The target is a DUF1854 domain-containing protein from Eubacteriales.

Target sequence: MSENVTIDMFEKEAEEMTAMHIISKDDKFESTEGGFVNLTYNGKKYEKVNVVRLFPFTDANKYISIRANDDKAKEIGIIKDLDEMPDSTKKILTKQLDMNYFTPVIKKIYNIKEDYGYAYFSVLTDKGECEFAINMASNAVTKLSDNRLIIMDLDENRFEIRDVNALTMKEKRKLDLFL

Starting minibinder sequence: GRVRRLIRRIEDPVDRRKIEGLAELALFLAERAGINQGSLADDLAFVLENVDDPRVIISDLRRRKAILKEMARGDPNLKEAYRERLERVRERAR

A model of the two together, with the target as the first chain:
Amino acid sequence: MSENVTIDMFEKEAEEMTAMHIISKDDKFESTEGGFVNLTYNGKKYEKVNVVRLFPFTDANKYISIRANDDKAKEIGIIKDLDEMPDSTKKILTKQLDMNYFTPVIKKIYNIKEDYGYAYFSVLTDKGECEFAINMASNAVTKLSDNRLIIMDLDENRFEIRDVNALTMKEKRKLDLFL
Amino acid sequence: GRVRRLIRRIEDPVDRRKIEGLAELALFLAERAGINQGSLADDLAFVLENVDDPRVIISDLRRRKAILKEMARGDPNLKEAYRERLERVRERAR
Repeated sequence: MSENVTIDMFEKEAEEMTAMHIISKDDKFESTEGGFVNLTYNGKKYEKVNVVRLFPFTDANKYISIRANDDKAKEIGIIKDLDEMPDSTKKILTKQLDMNYFTPVIKKIYNIKEDYGYAYFSVLTDKGECEFAINMASNAVTKLSDNRLIIMDLDENRFEIRDVNALTMKEKRKLDLFL
Repeated sequence: GRVRRLIRRIEDPVDRRKIEGLAELALFLAERAGINQGSLADDLAFVLENVDDPRVIISDLRRRKAILKEMARGDPNLKEAYRERLERVRERAR
């Protein structure tokens, strides 16, 4: 009994891959006036679908799971690469994903000021200028690769530096104090 | 790290062990696929933080694991390495 449950759970990979439906360029997404997204897939209309990134930090535009709006959140299908979808679909889904996974990209660091164990950032992002604070005693800064950082503020908002080497040397020195 | 701390919050010990094993296998497969461990750990932490129902977390992790295994397919030693890691995870889950 318990061994069979454990084996079933970890060894269901073939079933999972067989059940993974791919959403193609021909499947239609529609935006509603209430800000919801509908999908027509295999002749069936699914209303108010959930749009979920499976790898929001690793590869944000690949493997987008589209899930039914029900108690089980059953997966209707997966978009393997959002960048390969029609422009209308990309626009609808990117808007939904930006609402769900808001992560401004830092373009410029104006200042970082330390006060009583907190660091206060003043930055320019792709979403505009903003200020946020981090707790220096926590793991607020995550290095995703040699050049890519995620910074989580006190309210758990996420900010991204896509390439530290794109910053000026002065900006990099300010960051080094907090790495 | 953060993934381990979030998993410890799960009340049901059976669900907790399942999630722990799936997370370990996902991180292992990501390494074999050449994927940054920190970024995948953040992917996993995000679902653990934002989904309350452990059964939804389990289903989500199984999908991620299956995709990661497909991404790692280019590793000629994957089948043996994964089998060995899976066996260790199964023994700990008993």

All structures and outcomes here are computed predictions rather than measurements, and real binding may differ.

## Mutant 1: V56R/R62Q

If we introduce V56R/R62Q, we see tighter predicted binding than in the starting design. Both edits sit in binder helix 4. V56 has no lasting contact with the target, whereas the longer arginine reaches the backbone of target D71 and hydrogen-bonds to it. Binder R62 lies against target K12 and E16, which puts its positive charge near that of the lysine. Neutral Q62 keeps both neighbours and adds a hydrogen bond to the backbone of target M9.

The new bonds and reduced repulsion probably outweigh the loss of a salt bridge between binder E49 and target R158, though neither edit can be credited alone. Both are carried forward.

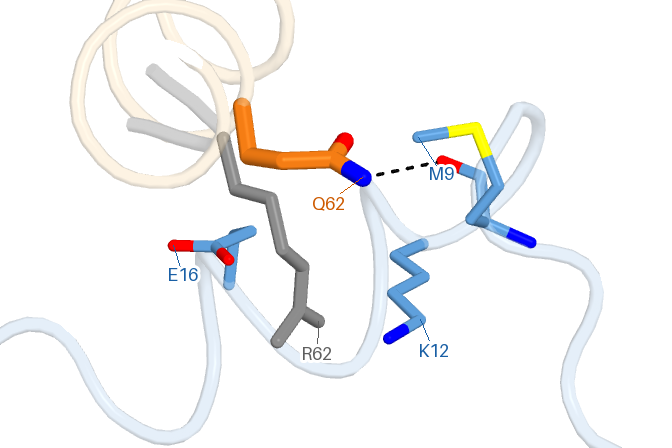
Binder edit R62Q, with the old side chain in gray, the new one in orange, and target M9, K12 and E16 in blue. Here and below, any dashes link polar atoms that lie close in one sampled model; a bond that most other predictions lack is treated as absent in the text.

## Mutant 2: D43A

D43A renders the binder about as potent in the model as the best design so far. In binder helix 3, D43 rests against target F55, P56 and F57, and hydrogen-bonds to the backbone of F57 and T58 and to the T58 side chain. Alanine cannot make these side-chain bonds, and the binder adopts a different pose, with A43 against target F55 and Y63. The new arrangement may compensate for the lost bonds, so the tie does not show that they are dispensable in the original pose. The edit is not kept.

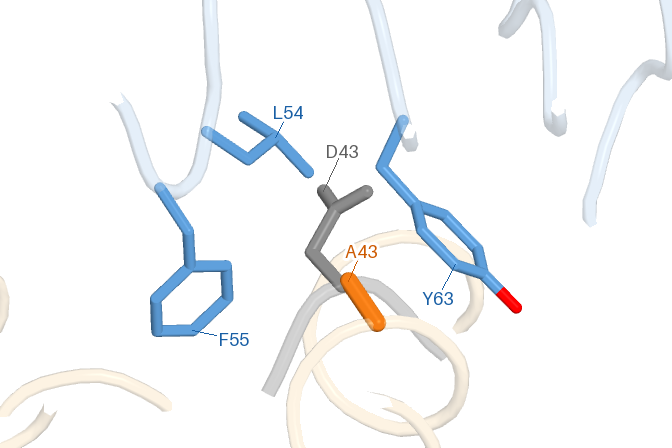
Binder edit D43A with target L54, F55 and Y63, the old binder overlaid on the new pose.

## Mutant 3: I67V/R94Q

In brief, the prediction for I67V/R94Q is much worse. I67, in binder helix 4, fits against a hydrophobic patch formed by target M20, F55 and Y63. The shorter valine no longer reaches M20. At the binder's C-terminus, Q94 meets target E3, where R94 had no stable partner. Elsewhere, binder K18 and Q62 lose contacts with target M9. An underfilled patch is a plausible cause, but the edits are not tested separately. Neither is kept.

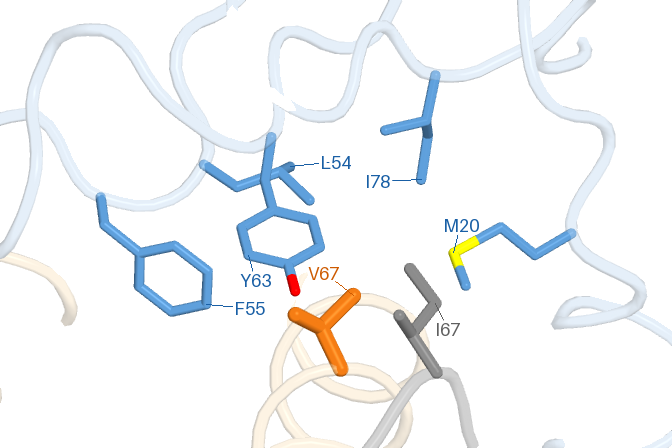
Binder edit I67V with target M20, L54, F55, Y63 and I78.

## Mutant 4: K65L/I67F

Under K65L/I67F, the interface is expected to become much weaker. K65, in binder helix 4, forms a salt bridge with target E13 and a hydrogen bond to the backbone of target F10. Leucine can do neither and finds no lasting contact. Binder F67 keeps the isoleucine's partners and also reaches target L54 and I78, while binder R56 loses its bond to target D71.

Touching more of the hydrophobic patch is not enough here. The missing lysine interactions, the bulk of the ring, or both may be responsible. The edits are dropped.

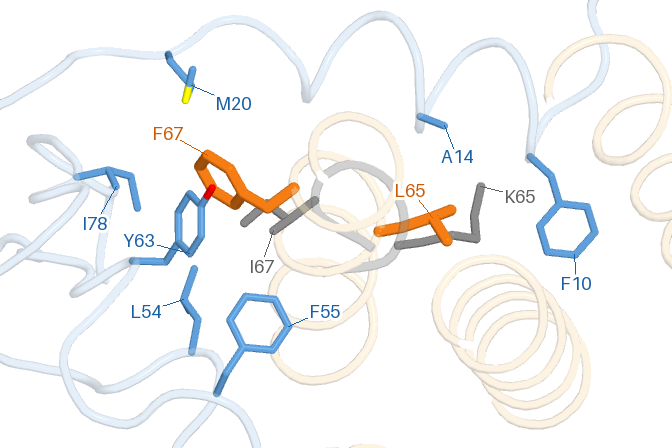
Binder edits K65L/I67F with target F10, A14, M20, L54, F55, Y63 and I78.

## Mutant 5: R17K/I67N

Against the best design so far, R17K/I67N is predicted to give a far poorer binder. The mutant cannot be placed reliably on the target, so its contacts are unknown. R17, in binder helix 2, only grazes target F10, and lysine preserves its charge. I67N is the more drastic change, putting a polar amide where a hydrocarbon met target M20, F55 and Y63. That makes it the likelier cause, although the pair cannot prove it. Neither edit is retained.

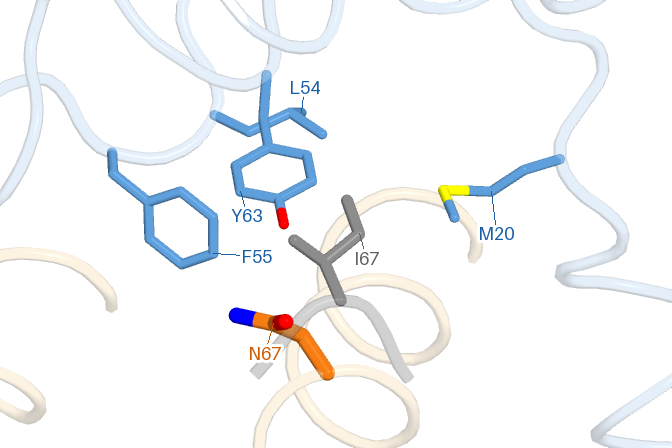
Binder edit I67N with target M20, L54, F55 and Y63.

## Mutant 6: K65F/V89E

If we introduce K65F/V89E, we see much looser predicted binding. Binder F65 leans on target F10 but gives up the lysine's hydrogen bond and salt bridge. V89, in binder helix 5, also sits against target F10, and the glutamate replacing it makes no stable contact. The pose shifts, and binder R63 loses its salt bridge to target E16. Either edit could do harm, since one removes a paired charge and the other puts a charge at a nonpolar contact. Both are discarded.

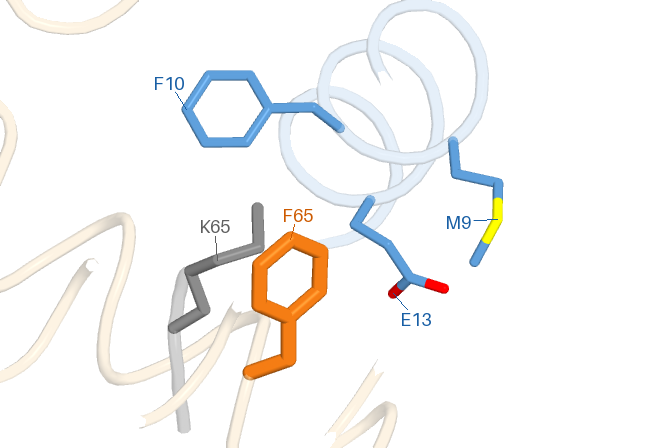
Binder edit K65F with target M9, F10 and E13.

## Mutant 7: A66E/R94S

A66E/R94S renders the binder less potent in the model. A66, in binder helix 4, nestles against target E13, E16 and M17, whereas E66 only brushes target A14 and M17. Binder position 94 has no lasting contact as either arginine or serine. Binder K18, L22 and Q62 also lose contacts with target M9. The likeliest reading is that a larger, negative side chain suits neither the tight space at position 66 nor its acidic neighbours, but a contribution from R94S is not excluded. The edits are not kept.

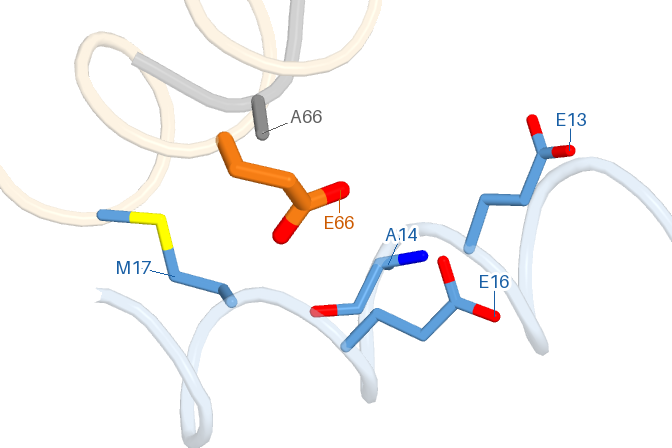
Binder edit A66E with target E13, A14, E16 and M17.

## Mutant 8: D42E

Summed up, the computed outcome of D42E is much better. Both residues, in binder helix 3, lie against target F57 and L144, but the salt bridge switches from target R148 to target R158. Binder N36, in a nearby loop, gains a hydrogen bond to the backbone of target L144 and a contact with target S145.

Glutamate's extra methylene appears to let the charge reach R158 while the loop settles against the target's strand. The gain comes even though binder R2 now lies near the like charge of R158. D42E is carried forward alongside V56R/R62Q.

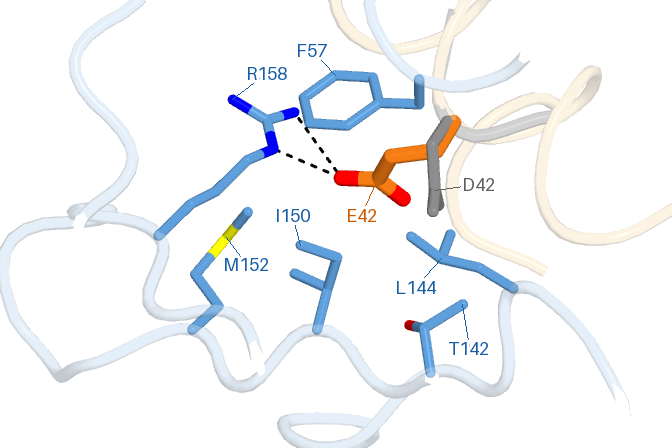
Binder edit D42E with target F57, T142, L144, I150, M152 and R158, the old binder overlaid on the new pose.

## Mutant 9: E42R

Under E42R, the modelled interface becomes much weaker. Arginine still touches target F57, but the contact with target L144 and the salt bridge to target R158 disappear, as does the hold of binder N36 on the strand. Aspartate and glutamate each find a target arginine from this position, so a positive side chain is probably repelled by those same neighbours. E42 stays.

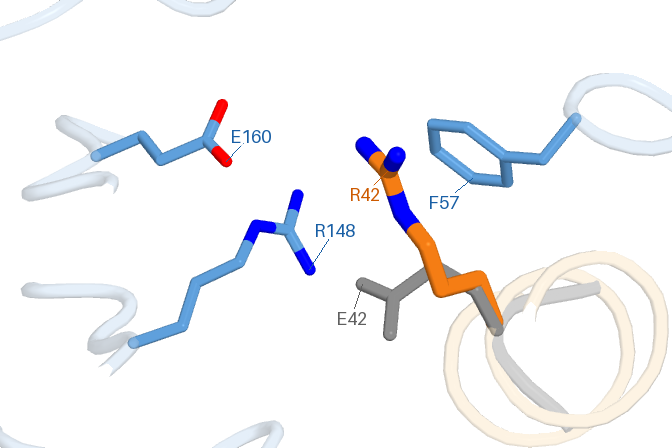
Binder edit E42R with target F57, R148 and E160, the old binder overlaid on the new pose.

## Mutant 10: G38E/E49K

Compared with the best design so far, G38E/E49K is predicted to make a poorer binder. Both edits are in binder helix 3. G38 only skims target K143 and L144, and E38 does little more, also brushing target T142. Binder E49, which pairs with target R158 again in the best design so far, becomes a lysine that pairs with target E156.

Binder S39 also loses its backbone hydrogen bond with target L144, and binder N36 its contact with target S145. The new salt bridge apparently does not repay these losses, though each edit's share is unknown. Neither is kept.

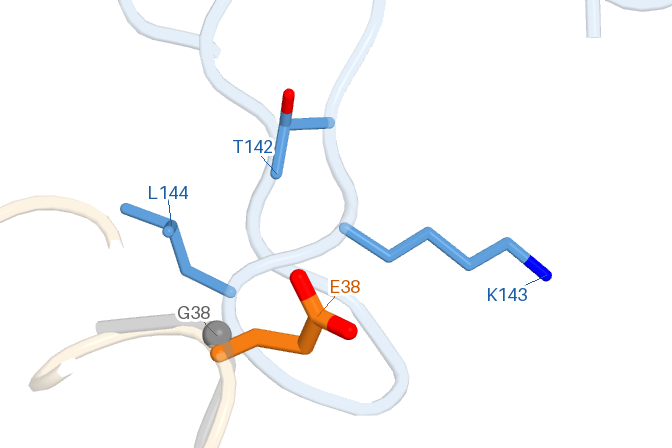
Binder edit G38E with target T142, K143 and L144.

## Mutant 11: K69R

If we introduce K69R, predicted binding holds about steady. K69, in binder helix 4, lies against target E13 and forms a salt bridge with it. Arginine preserves this and also pairs with target E11. The added bridge brings no clear benefit, perhaps because E11 already has a partner in binder R90. K69 stays.

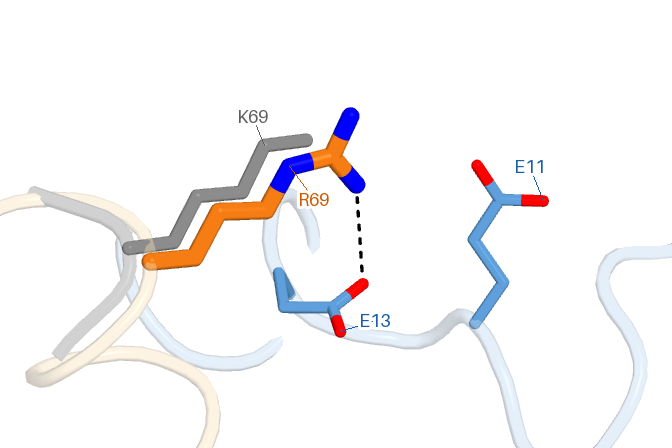
Binder edit K69R with target E11 and E13.

## Mutant 12: F46W

F46W is expected to leave the binder's potency roughly unchanged. F46, in binder helix 3, sits against target F57 and Y101. Tryptophan keeps both aromatic partners and extends to target R158. The position seems to have room for a larger ring, while phenylalanine already supplies the useful contact. The edit is not carried forward.

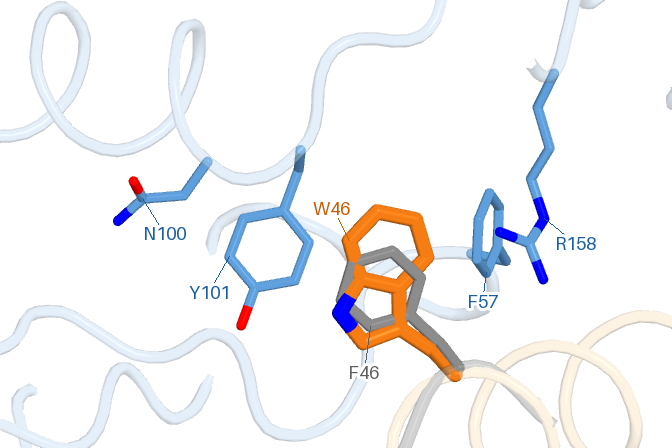
Binder edit F46W with target F57, N100, Y101 and R158.

## Mutant 13: R5H

In a word, the prediction for R5H is neutral. R5, in binder helix 1, makes only glancing contact with target N139, and histidine has no stable partner. This fits a position at the rim that contributes little to the interface. R5 stays.

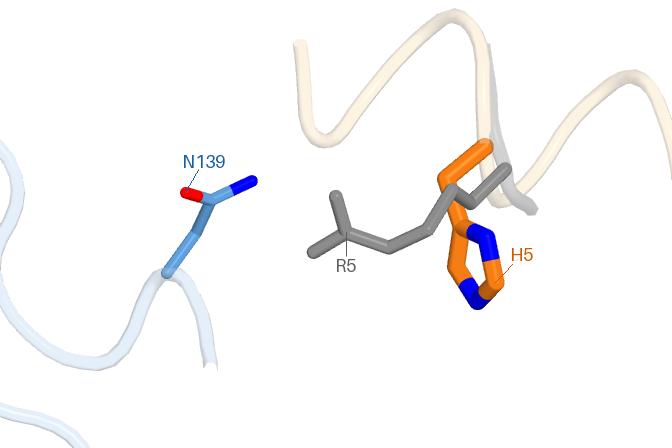
Binder edit R5H with target N139.

## Mutant 14: K65Y

Under K65Y, the interface is predicted to become far weaker. Tyrosine rests against target E11 and A14, but loses the salt bridge to target E13 and the hydrogen bond to the backbone of target F10. Binder K18, L22 and Q62 also lose contacts with target M9.

Here the change at position 65 comes alone, so the decline can be assigned to it. Leucine, phenylalanine and tyrosine all lack lysine's charged amine, which suggests that nonpolar contact cannot stand in for it. The edit is dropped.

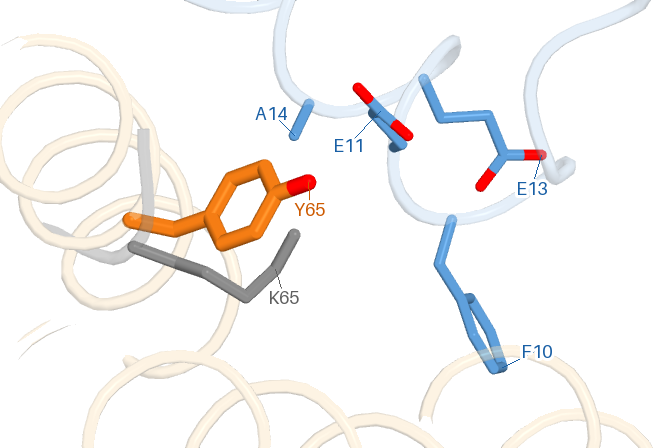
Binder edit K65Y with target F10, E11, E13 and A14.

## Mutant 15: D43T/R64I

Against the best design so far, D43T/R64I is predicted to leave a much poorer binder. No reliable placement emerges, so only the old contacts can guide us. Binder D43 hydrogen-bonds to the target loop at F57 and T58. R64, in binder helix 4, lies along target L54 and F55 and bonds to the L54 backbone.

Threonine lacks the carboxylate and isoleucine has no side-chain donor, so together they probably release this loop. The tolerance of D43A casts suspicion on R64I, but that mutant changes pose, and threonine may behave differently. Neither edit is kept.

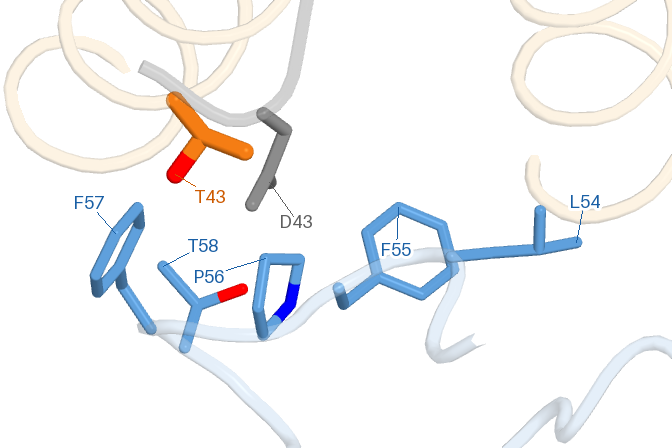
Binder edit D43T with target L54, F55, P56, F57 and T58.

## The final design

The best design overall carries D42E/V56R/R62Q. It is predicted to bind far better than the starting design, and its interface is modelled with confidence.

Final sequence: GRVRRLIRRIEDPVDRRKIEGLAELALFLAERAGINQGSLAEDLAFVLENVDDPRRIISDLQRRKAILKEMARGDPNLKEAYRERLERVRERAR

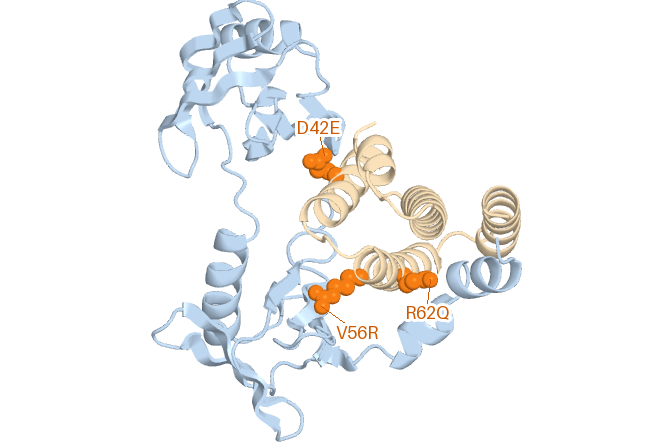
The whole final complex, with the target in pale blue, the binder in pale orange, and the side chains changed by D42E/V56R/R62Q as orange spheres.

## What this target wants from a binder

The predictions favor an interface carried by binder helices 3 and 4, with nonpolar L22, L25, L86 and V89 from other helices gathered around target F10. The firmest lessons come from single edits: glutamate at binder position 42 to reach target R158, and lysine at 65 to engage target E13 and the F10 backbone.

With less certainty, paired edits favor isoleucine at binder position 67 against target M20, F55 and Y63, a small residue at 66, and arginine at 64 along the target loop that binder D43 also holds. They also support the combination of arginine at 56 and neutral glutamine at 62. The binder tolerates a larger aromatic at 46, arginine at 69 and histidine at 5, without clear gain.

The predictions argue against a positive charge at binder position 42 and hydrophobic or aromatic replacements at 65. More tentatively, they disfavor acids at 66 or 89, changes of size or polarity at 67, and the pairs G38E/E49K and D43T/R64I.